# Nanobody design against a Bacillaceae HPr domain-containing protein

Target, an HPr domain-containing protein from Bacillaceae: MKEIMSANVIILNKFNMKKMLEIYQTAKQFKGSTYLYCRHRAVDAENLPKLVSFLLTLESGSMVKIIAEGEDVSKHLDGIQSICTSDISLMQKSKKHFLNTSETFQI

Starting nanobody, numbered sequentially along the chain: QVQLVESGGGLVQSGDSLRLSCTASGRTFSIDVMGWYRQAPGKRRELVADILNWGDTAYADSVKGRFTISRDNTKDTVYLQMNSLKPEDTAVYYCNAYTLADRAEYWGKGTQVTVSS

A model of the two together, with the target as the first chain:
Amino acid sequence: MKEIMSANVIILNKFNMKKMLEIYQTAKQFKGSTYLYCRHRAVDAENLPKLVSFLLTLESGSMVKIIAEGEDVSKHLDGIQSICTSDISLMQKSKKHFLNTSETFQI
Amino acid sequence: QVQLVESGGGLVQSGDSLRLSCTASGRTFSIDVMGWYRQAPGKRRELVADILNWGDTAYADSVKGRFTISRDNTKDTVYLQMNSLKPEDTAVYYCNAYTLADRAEYWGKGTQVTVSS
């Protein structure tokens, strides 16, 4: 069963490059998809050069929405929170939604 | 294992420049991130700048516009050009390297930079 969840975070501090690479690898190993959205920009967390460029442009106070779809999405978002600990606010997670091939949800 | 050796530290006056270098040696796979951290007495170690193997860079706000990081991948060497130095830049500067494949992080022993007024 596919799950979908979003989370909002506020950027508190700039990320170092190590954390950017760890977010990438976490997303790459996740069974599903991970997207980051800020204002008018979106990035697939599995696209390393674009993920780095996206993260480098974030300013303190920016609100970022993370959208995860796949298996065990809440645990996946917790993993990202763990990497970023002091650099982001506590995630404001949405309710979990369940998908099948015939349904579409707004998140 | 990777060993990191810094050089270029010293005592200078406010407004002067210094160039730090750091060379990685030993058994190395591709080093994805190289960078510089610093620690002043009584303060926590903080990022100064880092650079990815394809050239993207990030800087602490306090050094932006004054410091420039660069790297030479053929020599596994990272540089920090420090211009317009201030007494507040006084710290031990540490070279740092990270390899994603092994999730391995390496630190140098540090080099002292002292800026007098």

All structures and outcomes described here are predictions from a structural model and have not been verified by measurement.

## 1. Y98A

Y98A, in the nanobody's CDR3, was predicted to be severely damaging relative to the template (the best design so far, here the starting sequence). Tyr98 had packed against target Lys18 and Glu22 and formed a hydrogen bond with Glu22. Alanine has neither the ring nor the hydroxyl for these roles, and the variant had no reliable binding pose.

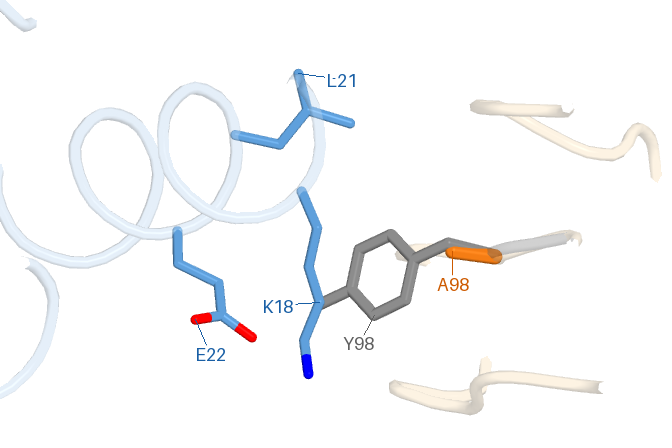
Y98A laid onto the template's pose, with the old side chain in gray, the new one in orange and target Lys18, Leu21 and Glu22 in blue. Dashes in these pictures mark polar contacts in a single prediction; the discussion ignores those that don't recur across predictions.

## 2. L100V

The CDR3 replacement L100V was predicted to be highly damaging. Leu100 had rested on target Leu21, Tyr24 and Gln25, whereas the valine variant could not be placed with confidence. Valine is also hydrophobic, but it is shorter and branches closer to the backbone, so it may not have reached this helical surface.

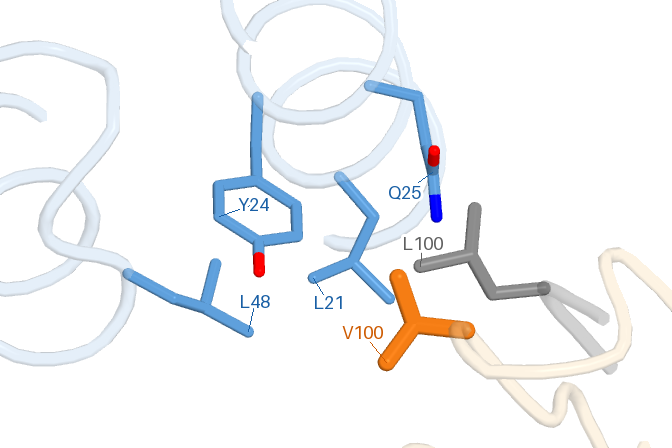
L100V near target Leu21, Tyr24, Gln25 and Leu48.

## 3. T57A

In CDR2, T57A was predicted to be advantageous and became part of the template. Both threonine and alanine only grazed target Met17 and Leu56, so the local contacts did not explain the gain. Elsewhere, nanobody Leu100 picked up a contact with target Glu22, possibly through a small shift in the pose.

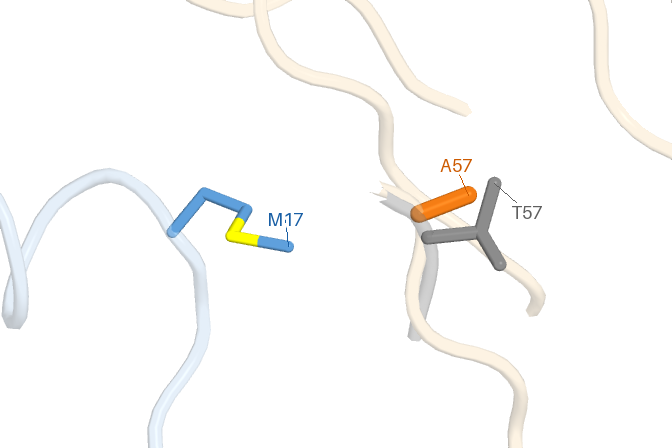
T57A beside target Met17.

## 4. A57W

A57W was predicted to be damaging, and Ala57 was kept. Despite its size, tryptophan remained in only marginal contact with target Met17 and Leu56, although neighboring nanobody Asp56 came to rest on target Val52. Together with the previous trial, this suggested that position 57 favored a small side chain, for reasons the contacts left unclear.

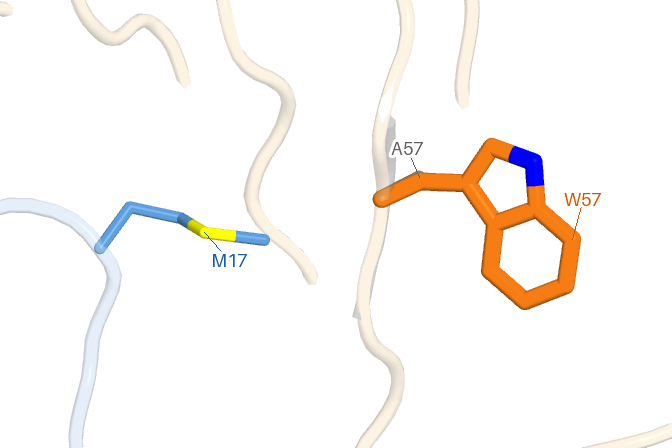
A57W beside target Met17.

## 5. V33W

Severe damage was predicted for V33W in CDR1. Val33 had sat against the hydrophobic side chains of target Met17 and Leu21. With tryptophan there was no dependable pose, probably because the large indole ring did not fit a space suited to valine.

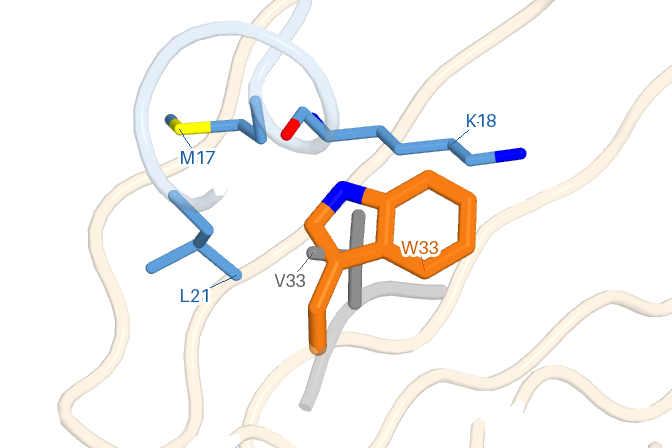
V33W with target Met17, Lys18 and Leu21.

## 6. D50E

D50E, in CDR2, was predicted to be tolerated, with no clear gain, so the template kept Asp50. Like aspartate, glutamate packed against target Met17 and hydrogen-bonded to its backbone, and it also reached target Asn16. Nanobody Trp54, Tyr98 and Leu100 gained contacts with target Val52, Leu21 and Tyr24, respectively, while Leu100 lost Glu22. Retaining the carboxylate and its backbone bond probably mattered more than these rearrangements.

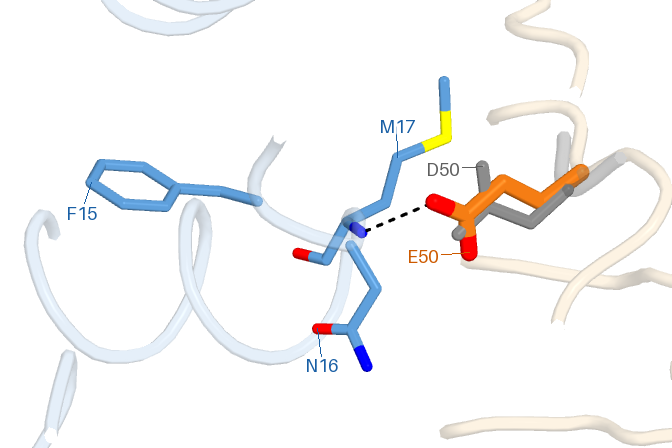
D50E next to target Phe15, Asn16 and Met17.

## 7. L100F

L100F was predicted to be strongly damaging. In the template, Leu100 lay against target Leu21, Glu22 and Gln25, but no convincing pose emerged with phenylalanine. Since both the smaller valine and this larger, flat ring had fared badly, the site appeared to need leucine's shape as well as its hydrophobicity.

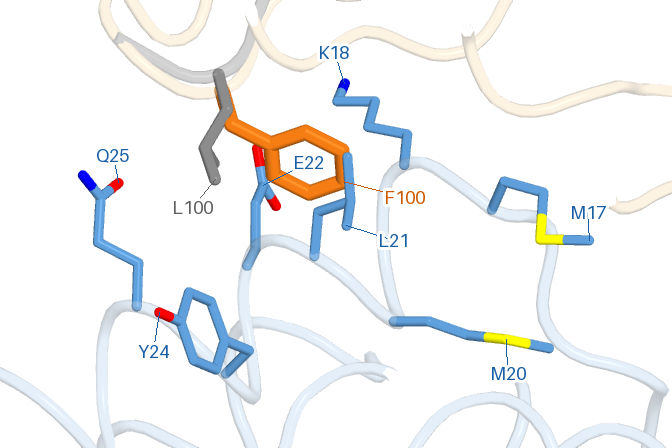
L100F laid onto the template's pose, among target Met17, Lys18, Met20, Leu21, Glu22, Tyr24 and Gln25.

## 8. A58N

The CDR2 replacement A58N was predicted to be advantageous and was carried forward with T57A. Ala58 had hardly reached target Met17 and Leu56, whereas asparagine hydrogen-bonded to the backbone of target Phe15 and packed against Leu56. An amide is well suited to pairing with exposed loop backbone. These gains apparently outweighed two losses: the salt bridge from nanobody Asp61 to target Lys14, and the contact of nanobody Leu100 with target Glu22.

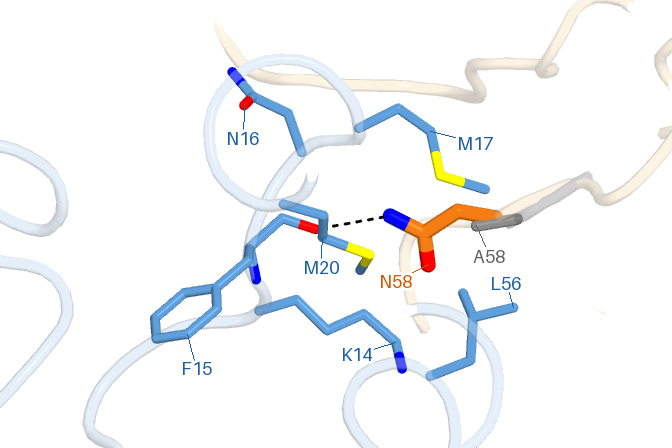
A58N with target Lys14, Phe15, Asn16, Met17, Met20 and Leu56.

## 9. Y98T

For Y98T, the predicted effect was severely damaging. Tyrosine's packing on target Lys18 and Glu22 and its hydrogen bond to Glu22 gave way to an uncertain pose. Threonine also carries a hydroxyl, but probably holds it too close to the backbone to reach the glutamate, and it offers little surface for packing.

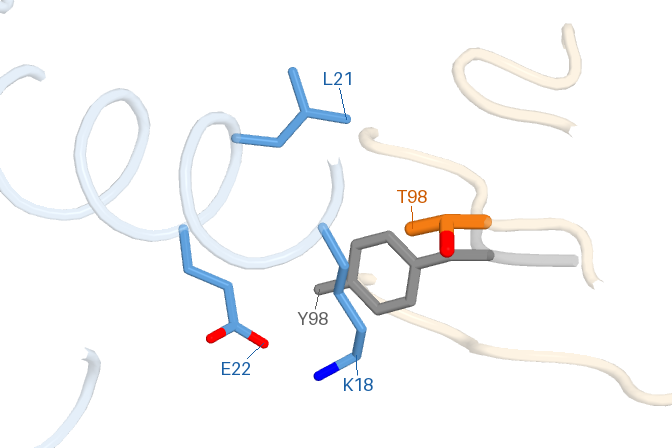
Y98T facing target Lys18, Leu21 and Glu22.

## 10. D32N

D32N, in CDR1, was predicted to be damaging. Asparagine packed against target Leu21 just as aspartate had, so the contacts did not account for the difference. The two residues are similar in size, which suggested a role for the negative charge, although Asp32 had no salt bridge to the target.

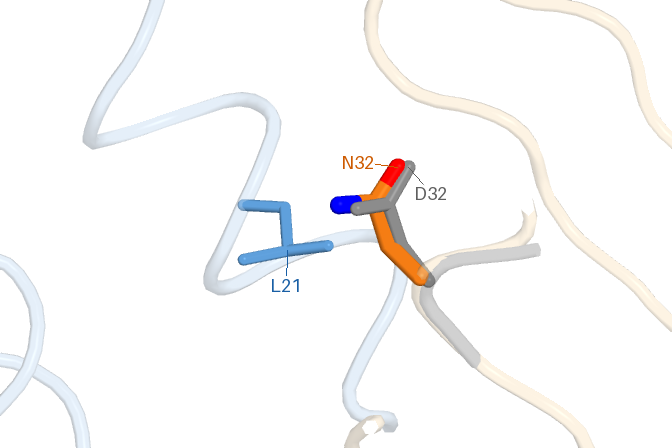
D32N against target Leu21.

## 11. Y98W

Y98W was predicted to be highly damaging. Tryptophan still packed against target Lys18 and Glu22 and added Leu21, but the hydrogen bond to Glu22 disappeared, and nanobody Asp32 lost its own contact with Leu21. Broader aromatic packing seemed unable to make up for tyrosine's fit and well-placed hydroxyl.

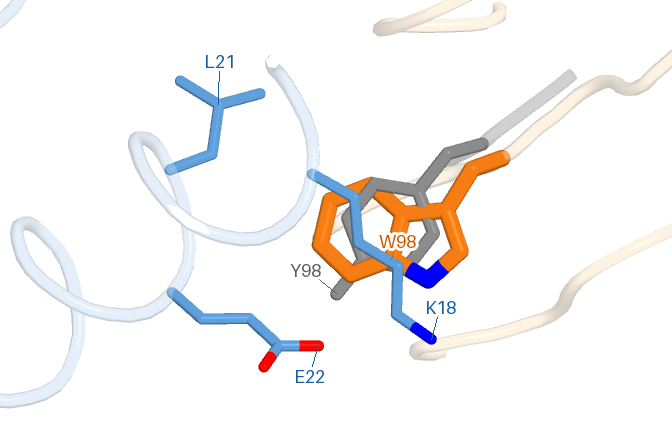
Y98W facing target Lys18, Leu21 and Glu22.

## 12. Y98L

The prediction for Y98L was also severely damaging, and the model found no trustworthy pose. Leucine could in principle cover the aliphatic parts of target Lys18 and Glu22, as tyrosine had, but it cannot supply the hydrogen bond to Glu22. Hydrophobicity alone appeared insufficient here.

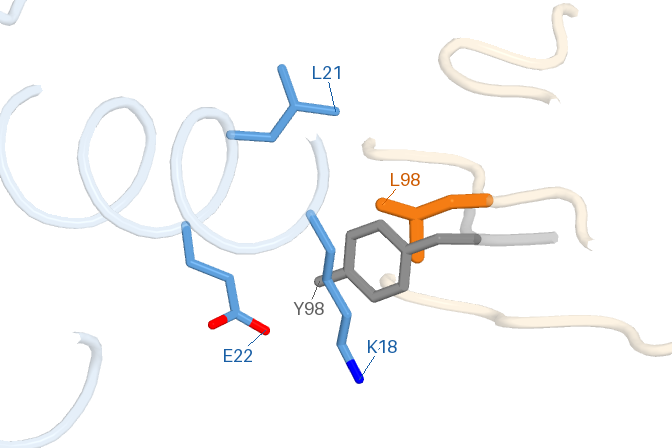
Y98L facing target Lys18, Leu21 and Glu22.

## 13. D32G

D32G was predicted to be strongly damaging. Asp32 had leaned on target Leu21, and without its side chain the complex could not be modelled reliably. Glycine removes both charge and packing surface and may loosen CDR1, which could explain why it cost more than asparagine had.

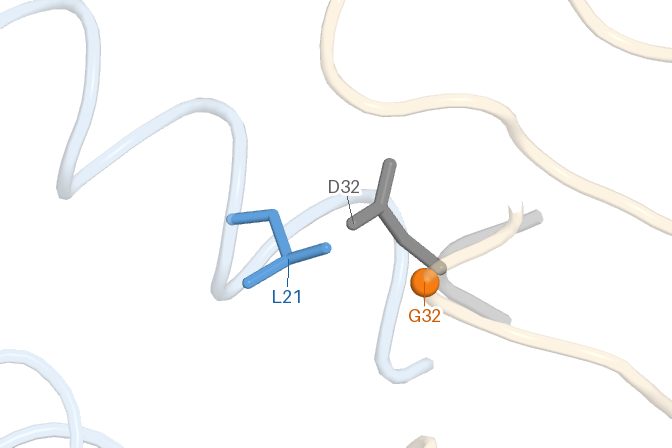
D32G beside target Leu21.

## 14. D50L

With D50L, severe damage was predicted. Asp50 had packed against target Asn16 and Met17 and hydrogen-bonded to the Met17 backbone, while the leucine variant had no well-defined pose. Leucine's side chain cannot accept that bond and would leave a polar backbone group facing hydrocarbon. This may be why glutamate was tolerated and leucine was not.

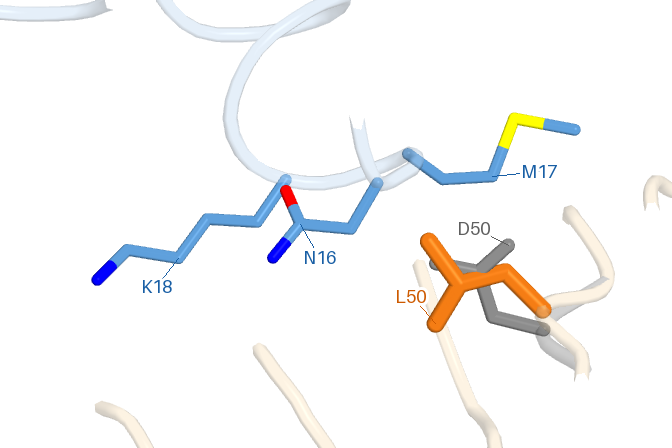
D50L laid onto the template's pose, by target Asn16, Met17 and Lys18.

## 15. Y98E

Y98E was predicted to be severely damaging and gave no credible pose. Glutamate might have paired with target Lys18, but it removed the ring that had packed there and put a negative charge where tyrosine had hydrogen-bonded to target Glu22. Repulsion may have added to the loss of that bond, which no replacement at position 98 was seen to preserve.

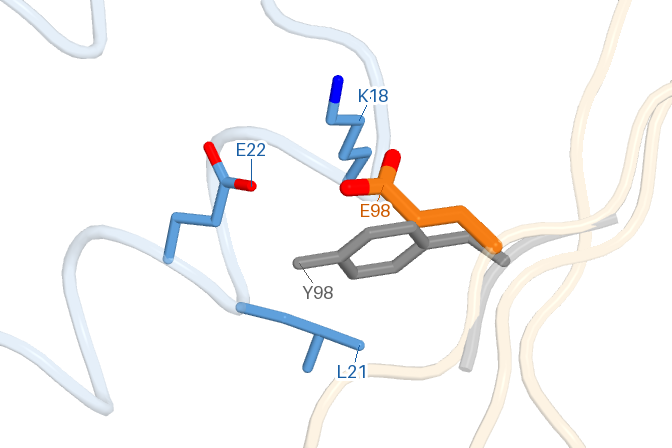
Y98E laid onto the template's pose, facing target Lys18, Leu21 and Glu22.

## 16. D56V

In CDR2, D56V was predicted to be advantageous and was adopted. Asp56 had only skimmed target Met17 and Val52, whereas valine packed against Met17. Nanobody Asn58 also gained contact with Met17, and Leu100 regained target Glu22. A small hydrophobic side chain probably suited this nonpolar patch better than a carboxylate.

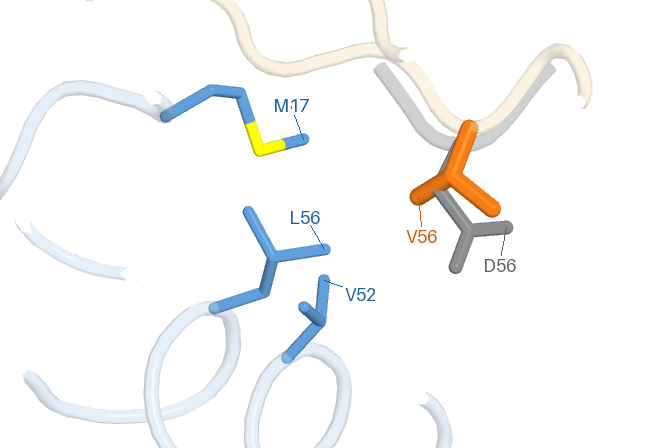
D56V with target Met17, Val52 and Leu56.

## The best design and what the target favors

The best design carried D56V/T57A/A58N, all in CDR2. It was predicted to be strongly advantageous over the starting nanobody and had a confidently modelled interface.

Final sequence: QVQLVESGGGLVQSGDSLRLSCTASGRTFSIDVMGWYRQAPGKRRELVADILNWGVANYADSVKGRFTISRDNTKDTVYLQMNSLKPEDTAVYYCNAYTLADRAEYWGKGTQVTVSS

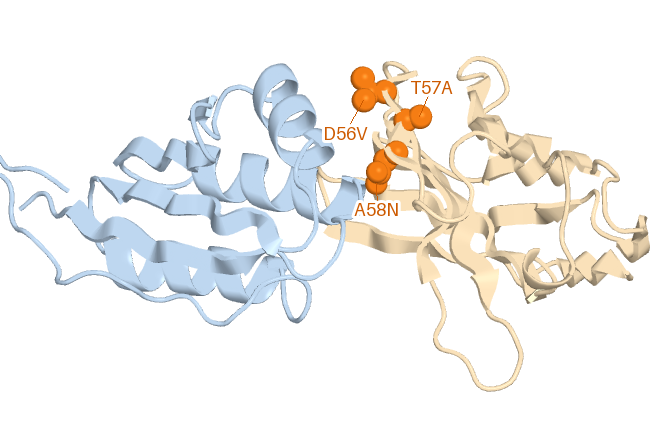
The final complex, with the target in pale blue, the nanobody in pale orange and the side chains that differ from the start as orange spheres.

The predictions favored compact hydrophobic residues around target Met17 and Leu21. Nanobody Val33 and Leu52 contacted both, Val56 added to the cover on Met17, and Leu100 lay across Leu21, Glu22 and Gln25. Position 57 did best with alanine.

They also favored specific polar partners: a carboxylate at nanobody position 50 for the target's Met17 backbone, asparagine at 58 for its Phe15 backbone, and tyrosine at 98 to pack on its Lys18 and hydrogen-bond to its Glu22. Aspartate was preferred at 32. Nanobody Tyr37 and Leu47 at target Asn16, Trp54 on target Leu48, and the salt bridge from Glu105 to target Lys18 also contributed contacts, but these positions were not varied, nor was Leu52.

The modelled outcomes argued against tryptophan at nanobody positions 33 and 57, a shorter or aromatic residue at 100, and a nonpolar residue at 50. They also disfavored removing the charge at 32, keeping it at 56, and exchanging Tyr98 for any of the alternatives tried.